Target (primosomal protein from Gammaproteobacteria): MPHSHDDEHAQPASPLDNAPEDVKLAVDLIYLLESNEIDPRTALSALAMVKADLERKIAQPTTQEQG

Starting nanobody (each chain numbered sequentially): QVQLVESGGGLVQAGDSLRLSCAASGRTGKTLYTGWFRQALGKEREFVAVIIWSSGVPYYTDSVKGRFTISRDNAKNTVYLQMNSLKPEDTAVYYCARLSIDRDPDSGEPTRYSYWGQGTQVTVSS

Predicted starting complex, target first:
């Protein structure tokens, strides 16, 4: 069964392992988009939604809501 | 198999410029990125710059922004690092590395492969 001899999830060491976290994440996202051949216009539209979600989360200091 | 060969290193004075080249040969598969990394004596290897191959978009570590420029020449399968306003702290062995995507011919699954050059010494005297 795949769980005893399965190395298909093993990944080679990345040259960027010690790069800033945002660079590493950006490159991983680009890999996902390119390896799945996602249409760039579709990807851009989706990323705009992700951007808006993250901006809302950053702007929501829920700890400031005193009950 | 991909072989990466760096060139352009040397001994220079603070304030000088150097241009490093990294030529790739024997290339197969699709390149995701090529980057420059450096290792000073007694320190860990650190990220300097990376360029996304498909778009040409670059990213840099903070200490080199405004001084170093990474670029690529698709036709020559070569990446460059233009290093301006060099400082003694830039002294290191500079390595290029490439990450490529290839598909397993049997499964069709994408796999990432990394390749490293052997490095070129840059020494900046004050």
């Amino acid at each position: 069964m795949p769980h005893s001899h399965d190395d298909e999830h093993a990944q080679p060491a990345s040259p960027l392992d010690n790069a800033p976290e945002d660079v590493k994440l950006a490159v991983d996202l680009i890999y996902l988009l390119e390896s799945n051949e996602i249409d760039p216009r579709t990807a851009l539209s989706a990323l705009a939604m992700v951007k808006a979600d993250l901006e809302r989360k950053i702007a929501q200091p829920t700890t400031q809501e005193q009950g | 198999q991909v072989q990466l060969v760096e060139s352009g290193g040397g001994l220079v004075q603070a304030g000088d410029s150097l241009r490093l080249s990294c030529a790739a040969s024997g290339r197969t598969g699709k390149t995701l990125y090529t980057g420059w990394f450096r290792q000073a004596l007694g320190k860990e290897r650190e990220f300097v710059a990376v360029i996304i191959w498909s778009s040409g978009v670059p990213y840099y570590t903070d200490s080199v922004k405004g001084r170093f420029t990474i670029s690529r020449d698709n036709a020559k399968n070569t990446v460059y690092l233009q290093m301006n306003s060099l400082k003694p702290e830039d002294t290191a062995v500079y390595y290029c590395a490439r990450l490529s995507i290839d598909r397993d011919p049997d499964s069709g699954e994408p796999t990432r492969y990394s390749y490293w050059g052997q490095g070129t010494q840059v020494t900046v005297s004050s």

All structures and effects on binding were predicted computationally, and none was measured.

## Step 1

The binder bearing L32→D, S54→N, P110→S and Y113→A was predicted to fall far short of the starting design, which remained the template. In that template, binder L32 lay against target Y31, binder P110 against target S35, and binder S54 hydrogen-bonded to target E34; binder Y113 had no stable contact. The variant could not be placed reliably on the target. Making two nonpolar contact residues polar or charged may have been costly, but no mutation was isolated.

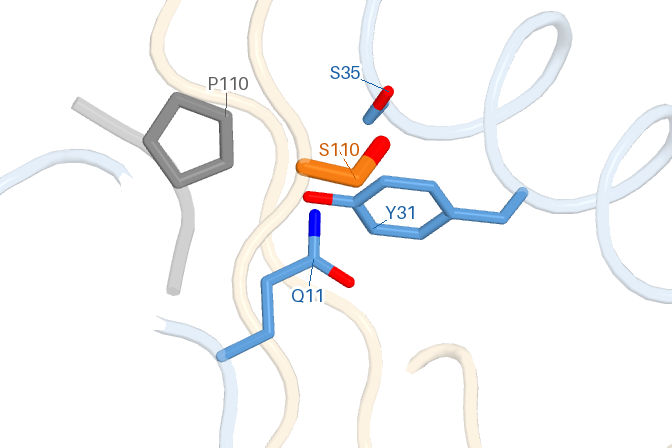
P110→S near target Q11, Y31 and S35, with the variant overlaid on the template's pose (old side chain gray, new orange, target residues blue). In every panel, a dashed line is a polar contact in that particular model; a bond that most other predictions lack is treated as absent in the text.

## Step 2

Evaluated next were K30→R, T31→I, Y33→F and R112→E, and the result was a looser predicted binder than the template, with no dependable binding position. Binder Y33 had hydrogen-bonded to target S14 and contacted target P15, L16 and V27, while binder R112 had formed a salt bridge with target D28. Phenylalanine lacks the hydroxyl, and glutamate would face a like charge, so either could have contributed. Binder K30 and T31 had made little or no contact.

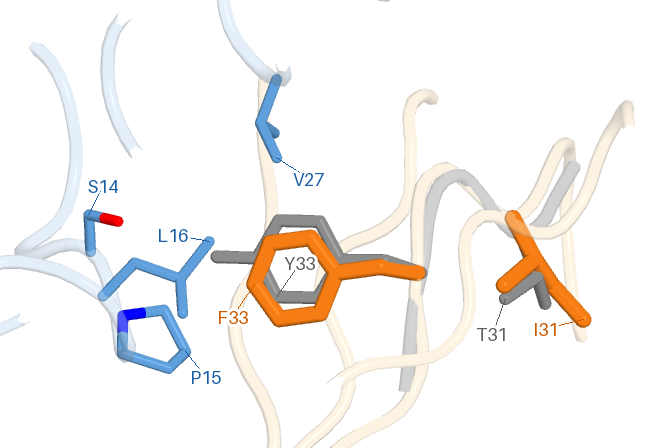
Y33→F and T31→I, overlaid on the template's pose, with target S14, P15, L16 and V27.

## Step 3

The net result of S54→E and R112→Y was poorer predicted binding. No reliable complex emerged, but the old contacts suggested an electrostatic cause. The first mutation put an acid where serine had bonded to the acidic target E34, and the second removed the positive partner of target D28.

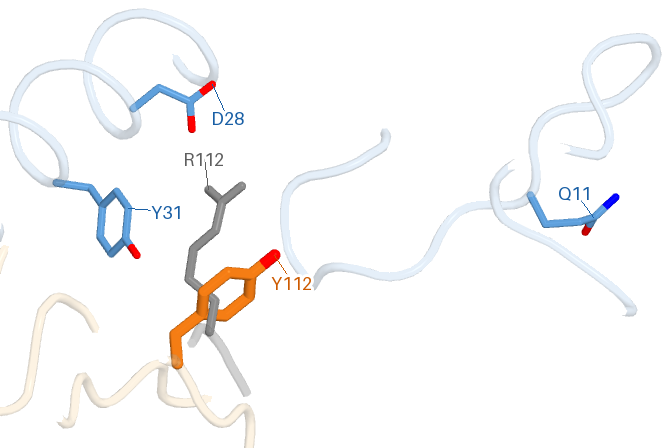
R112→Y with target Q11, D28 and Y31.

## Step 4

Modeled here were V50→L and R112→K, which appeared to leave binding about the same; neither was carried forward. The larger binder L50 retained target L16 and also reached target V27. Binder K112 stayed against target Y31 but lost the salt bridge to target D28. Elsewhere, binder E44 gained a hydrogen bond to target N18, and binder Y59 lost target V23. Either the salt bridge was dispensable while a positive charge remained, or the new contacts offset its loss.

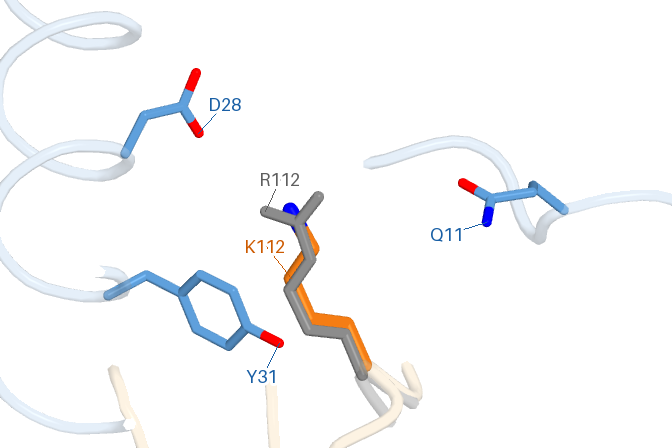
R112→K with target Q11, D28 and Y31.

## Step 5

In the predictions, the Y33→F and R112→L variant looked like a worse binder than the template, and its placement was uncertain. Both new side chains could offer nonpolar packing, but neither could make the earlier polar links to target S14 and D28. Hydrophobic bulk alone therefore seemed insufficient at one or both positions.

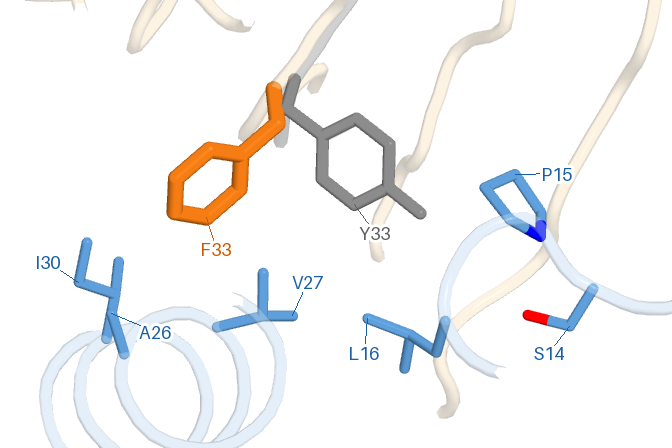
Y33→F with target S14, P15, L16, A26, V27 and I30.

## Step 6

Swapped into the template, R103→Y, S107→T, T111→S and Y115→H boosted predicted binding, and this variant became the template. Binder Y103 kept the hydrogen bond that arginine had made to the backbone of target S35 and added packing against that residue. Binder I101 also reached target S35, and binder K30 gained a hydrogen bond to the backbone of target E34. Binder S111 only grazed target Y31, while binder T107 and H115 had no stable contacts. A closer fit around target E34 and S35 plausibly explained the gain, though the credit belonged to the set.

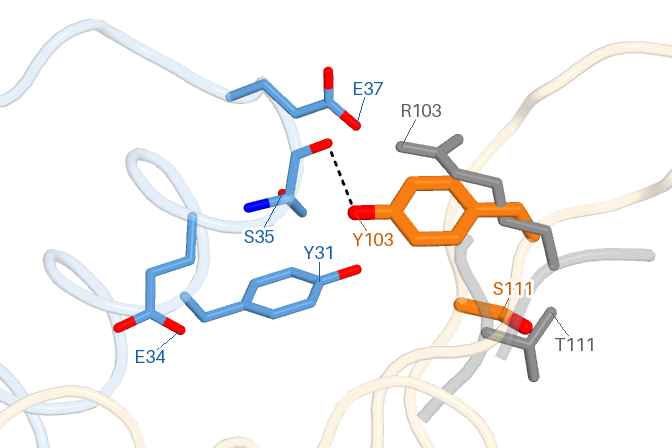
R103→Y and T111→S with target Y31, E34, S35 and E37.

## Step 7

The binder bearing I101→T and S111→A underperformed the new template in the predictions. Binder T101 still met target Y31 but no longer S35, and binder A111 lost the serine's marginal contact. The hydrogen bonds from binder K30 and Y103 to the target backbone disappeared, as did a contact between binder L32 and target I30. The smaller, more polar threonine may have supported the surrounding loops less well.

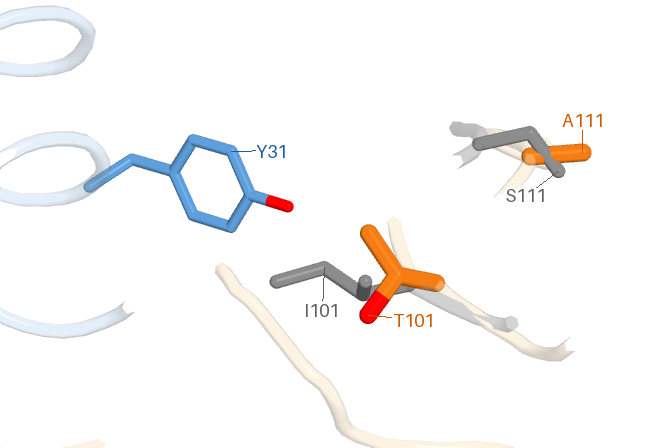
I101→T and S111→A with target Y31, the old binder overlaid on the new pose.

## Step 8

The pair under evaluation was Y33→P and L99→F, and the resulting binder was predicted to be far looser than the template. It had no trustworthy binding position. Proline removed the ring that had covered target P15, L16 and V27, along with the hydroxyl bonded to target S14, and may have distorted the binder's backbone. Binder L99 had only brushed target P15, and a bulkier residue there may have added crowding.

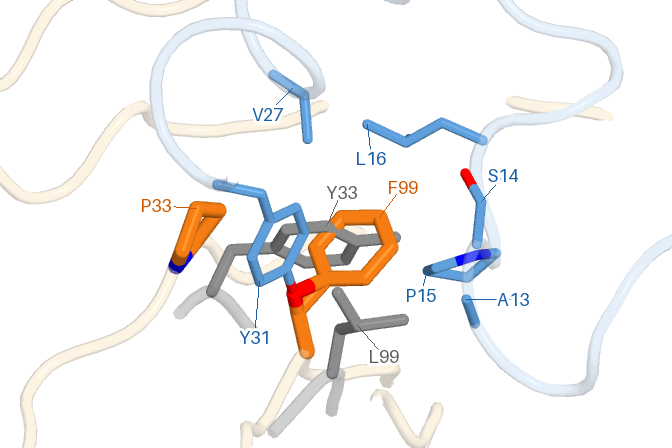
Y33→P and L99→F with target A13, S14, P15, L16, V27 and Y31.

## Step 9

For S54→F and Y103→W, the bottom line was poorer computed binding. Binder W103 preserved both the backbone hydrogen bond and the packing at target S35. Binder F54, however, lost the serine's hydrogen bond to target E34 and made no stable contact in return, while binder K30 lost its bond to the same residue's backbone. The contacts thus pointed to a weakened hold on target E34.

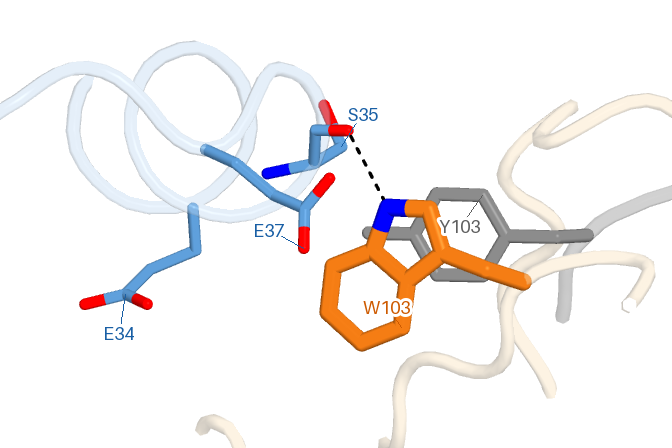
Y103→W with target E34, S35 and E37.

## Step 10

When Y33→F, Y103→R, S111→T and R112→E were modeled, they appeared to impair binding severely, and no reliable complex was obtained. The mutations at binder positions 103 and 111 undid part of step 6. The other two repeated part of step 2, removing the hydroxyl bonded to target S14 and reversing the charge opposite target D28. These costs may have accumulated.

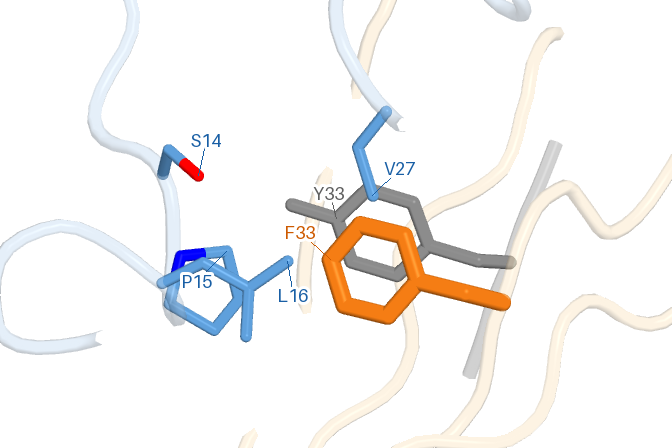
Y33→F with target S14, P15, L16 and V27.

## Step 11

The Y33→E and V50→Q variant looked like a far worse predicted binder than the template and could not be positioned with confidence. Binder Y33 and V50 had both rested on target L16, with the tyrosine also covering target P15 and V27. Burying charged or polar groups against such a nonpolar patch strips them of water without supplying new partners, which probably contributed.

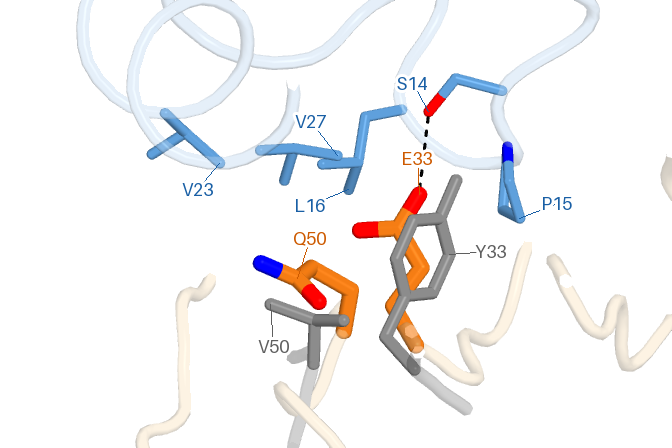
Y33→E and V50→Q with target S14, P15, L16, V23 and V27.

## Step 12

Introduced into the template, K30→T and Y103→W weakened predicted binding. Binder K30 had lain against target E34 and bonded to its backbone, whereas the shorter threonine did neither. Binder W103 again kept the contacts with target S35, and binder I101 gained one with target E34. As in step 9, lost hydrogen bonding to target E34 was a plausible cause, although both variants shared the tryptophan, which may have carried its own cost.

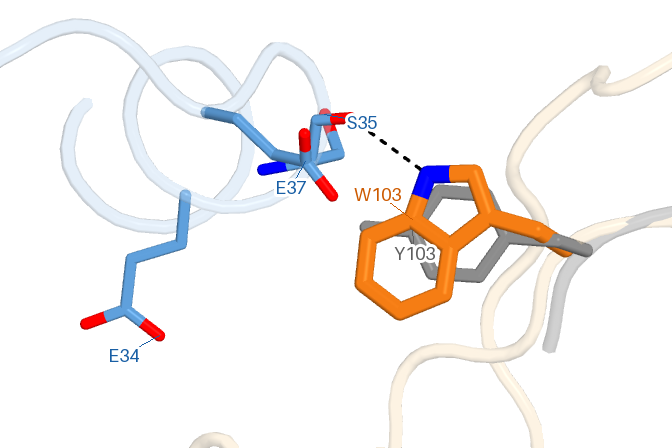
Y103→W beside target E34, S35 and E37.

## Step 13

The binder carrying I52→F and Y103→N was predicted to underperform the template by a wide margin, with no dependable placement. Binder I52 had fitted against target I30, where a larger, rigid ring may not have been accommodated. Asparagine also offered less reach and surface than tyrosine for contacting target S35. The two effects could not be separated.

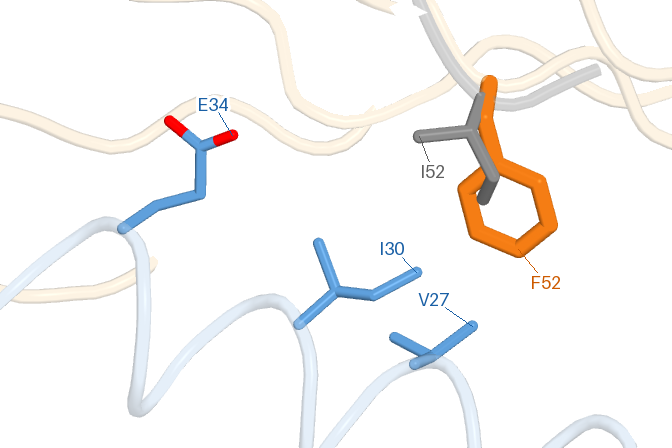
I52→F with target V27, I30 and E34.

## Step 14

Evaluation of L99→G and S100→D gave a tighter predicted binder than the template, and both mutations were carried forward. Binder L99 had only skimmed target P15, and neither new residue made a stable contact. The gains lay elsewhere: binder L32 reached target V27, and binder P110 and S111 formed backbone hydrogen bonds to target Y31. The mutations may have let CDR3, the third binding loop, settle differently, since glycine permits backbone shapes that leucine disfavors.

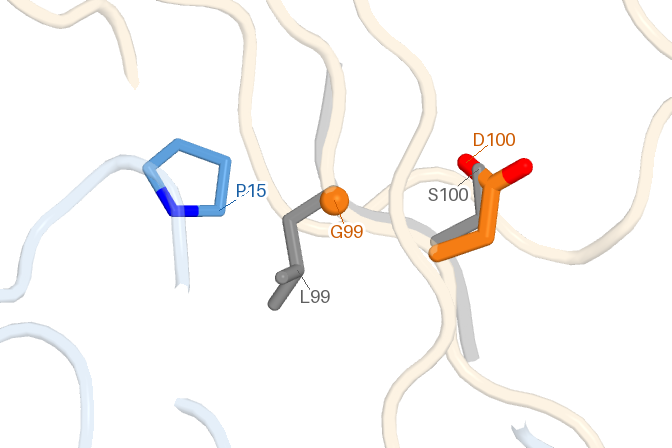
L99→G and S100→D with target P15.

## Step 15

The overall result of L32→M and S114→Q was much poorer predicted binding. Binder M32 kept target I30 and Y31 but lost V27, while binder Q114 contacted target P15 as serine had. Binder S54 lost its hydrogen bond to target E34, binder F47 lost target L16, and binder K30 exchanged its bond to the backbone of target E34 for a salt bridge. The longer side chains may have shifted the interface, but these contacts did not fully explain so large a decline.

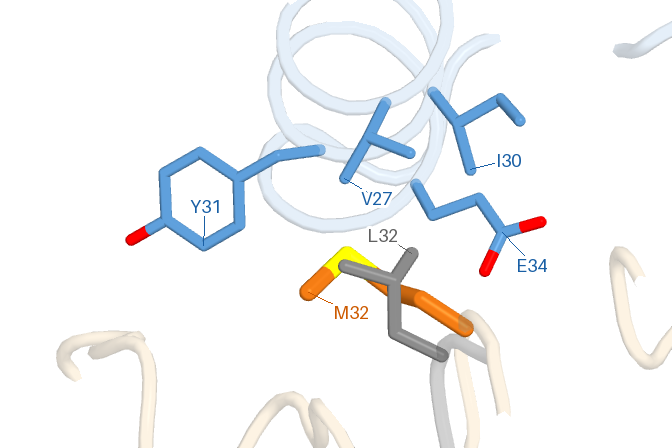
L32→M with target V27, I30, Y31 and E34.

## Step 16

The mutations modeled in this case were T34→A and H115→Y, which appeared to enhance binding and entered the template. Binder position 34 had no stable target contact before or after, and the restored binder Y115 barely reached target P15. Binder F37 gained target N18, but binder F37 and F47 both lost target L16, and binder K30 lost its bond to the backbone of target E34. The contacts did not explain the improvement.

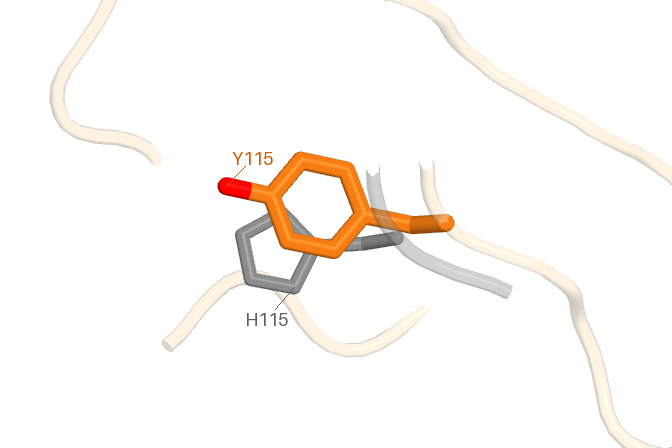
H115→Y, with no target residue close enough to be drawn.

## Step 17

As modeled, the Y33→M and I101→V variant looked like a far worse binder than the template, and its position was unresolved. In this template, binder Y33 rested on target L16 and V27 without the earlier hydrogen bond to target S14, and binder I101 lay against target Y31. Both replacements were hydrophobic, suggesting that shape and size mattered: methionine lacks the flat ring, and valine is one carbon smaller than isoleucine.

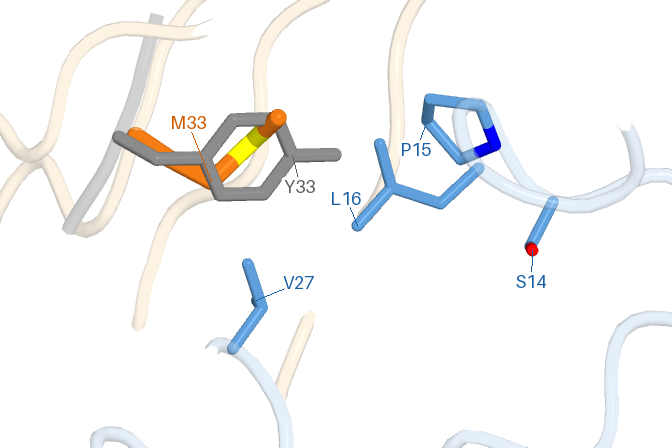
Y33→M with target S14, P15, L16 and V27.

## Step 18

Placed in the template, L32→Y, S54→G, I101→M and S111→A impaired predicted binding. Binder Y32 kept target V27 and Y31 but lost I30, and binder G54 gave up the hydrogen bond to target E34. The backbone bonds from binder positions 110 and 111 to target Y31 also disappeared, perhaps through a loop shift, since alanine has the same backbone groups as serine. Binder M101 gained target S35, but binder P110 lost it.

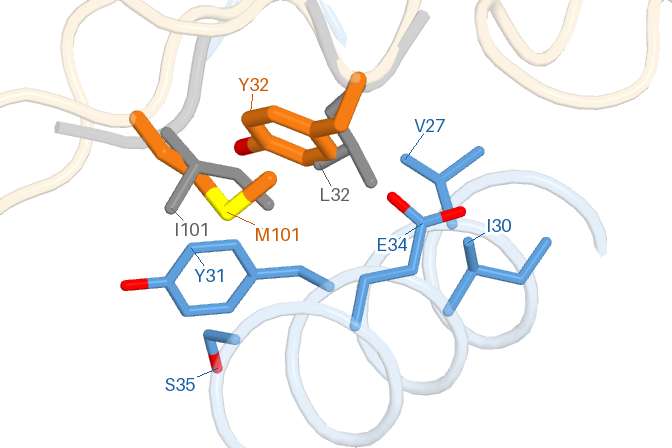
L32→Y and I101→M with target V27, I30, Y31, E34 and S35.

## Final design

The best design was the template from step 16: QVQLVESGGGLVQAGDSLRLSCAASGRTGKTLYAGWFRQALGKEREFVAVIIWSSGVPYYTDSVKGRFTISRDNAKNTVYLQMNSLKPEDTAVYYCARGDIDYDPDTGEPSRYSYWGQGTQVTVSS

It carried T34→A, L99→G, S100→D, R103→Y, S107→T and T111→S. It was predicted to bind far better than the starting design, with moderate confidence in the modeled interface.

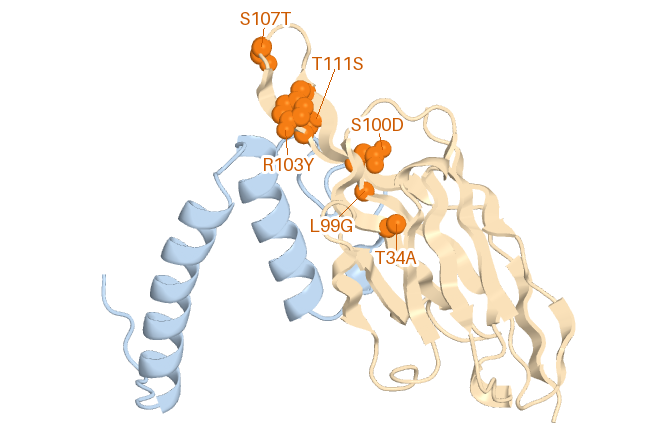
The final complex, with the target pale blue, the binder pale orange and side chains that differ from the start as orange spheres.

The predictions favored a binder that covered the target's nonpolar helical surface with well-fitted side chains: leucine at binder position 32 against target V27, I30 and Y31, tyrosine at 33 against target L16 and V27, and isoleucines at 52 and 101 against target I30 and Y31, respectively. Binder F37, R45, F47, A97, S114 and W116 extended the interface over target residues between P15 and V23.

Around this core, they favored partners for the target's polar groups: binder K30 and a small hydrogen-bonding S54 at target E34, binder Y103 at the backbone of target S35, and a positive residue at binder position 112 near target D28. The backbone of binder P110 and S111 held target Y31, bonds that appeared with G99 and D100, so residues outside the contact surface also seemed to matter.

The predictions disfavored variants that replaced binder Y33, put polar residues on the nonpolar surface, set acids opposite target D28 or E34, or reshaped the side chains at binder positions 32, 52, 54 and 101. Because every step combined mutations, these preferences for individual positions remained inferences.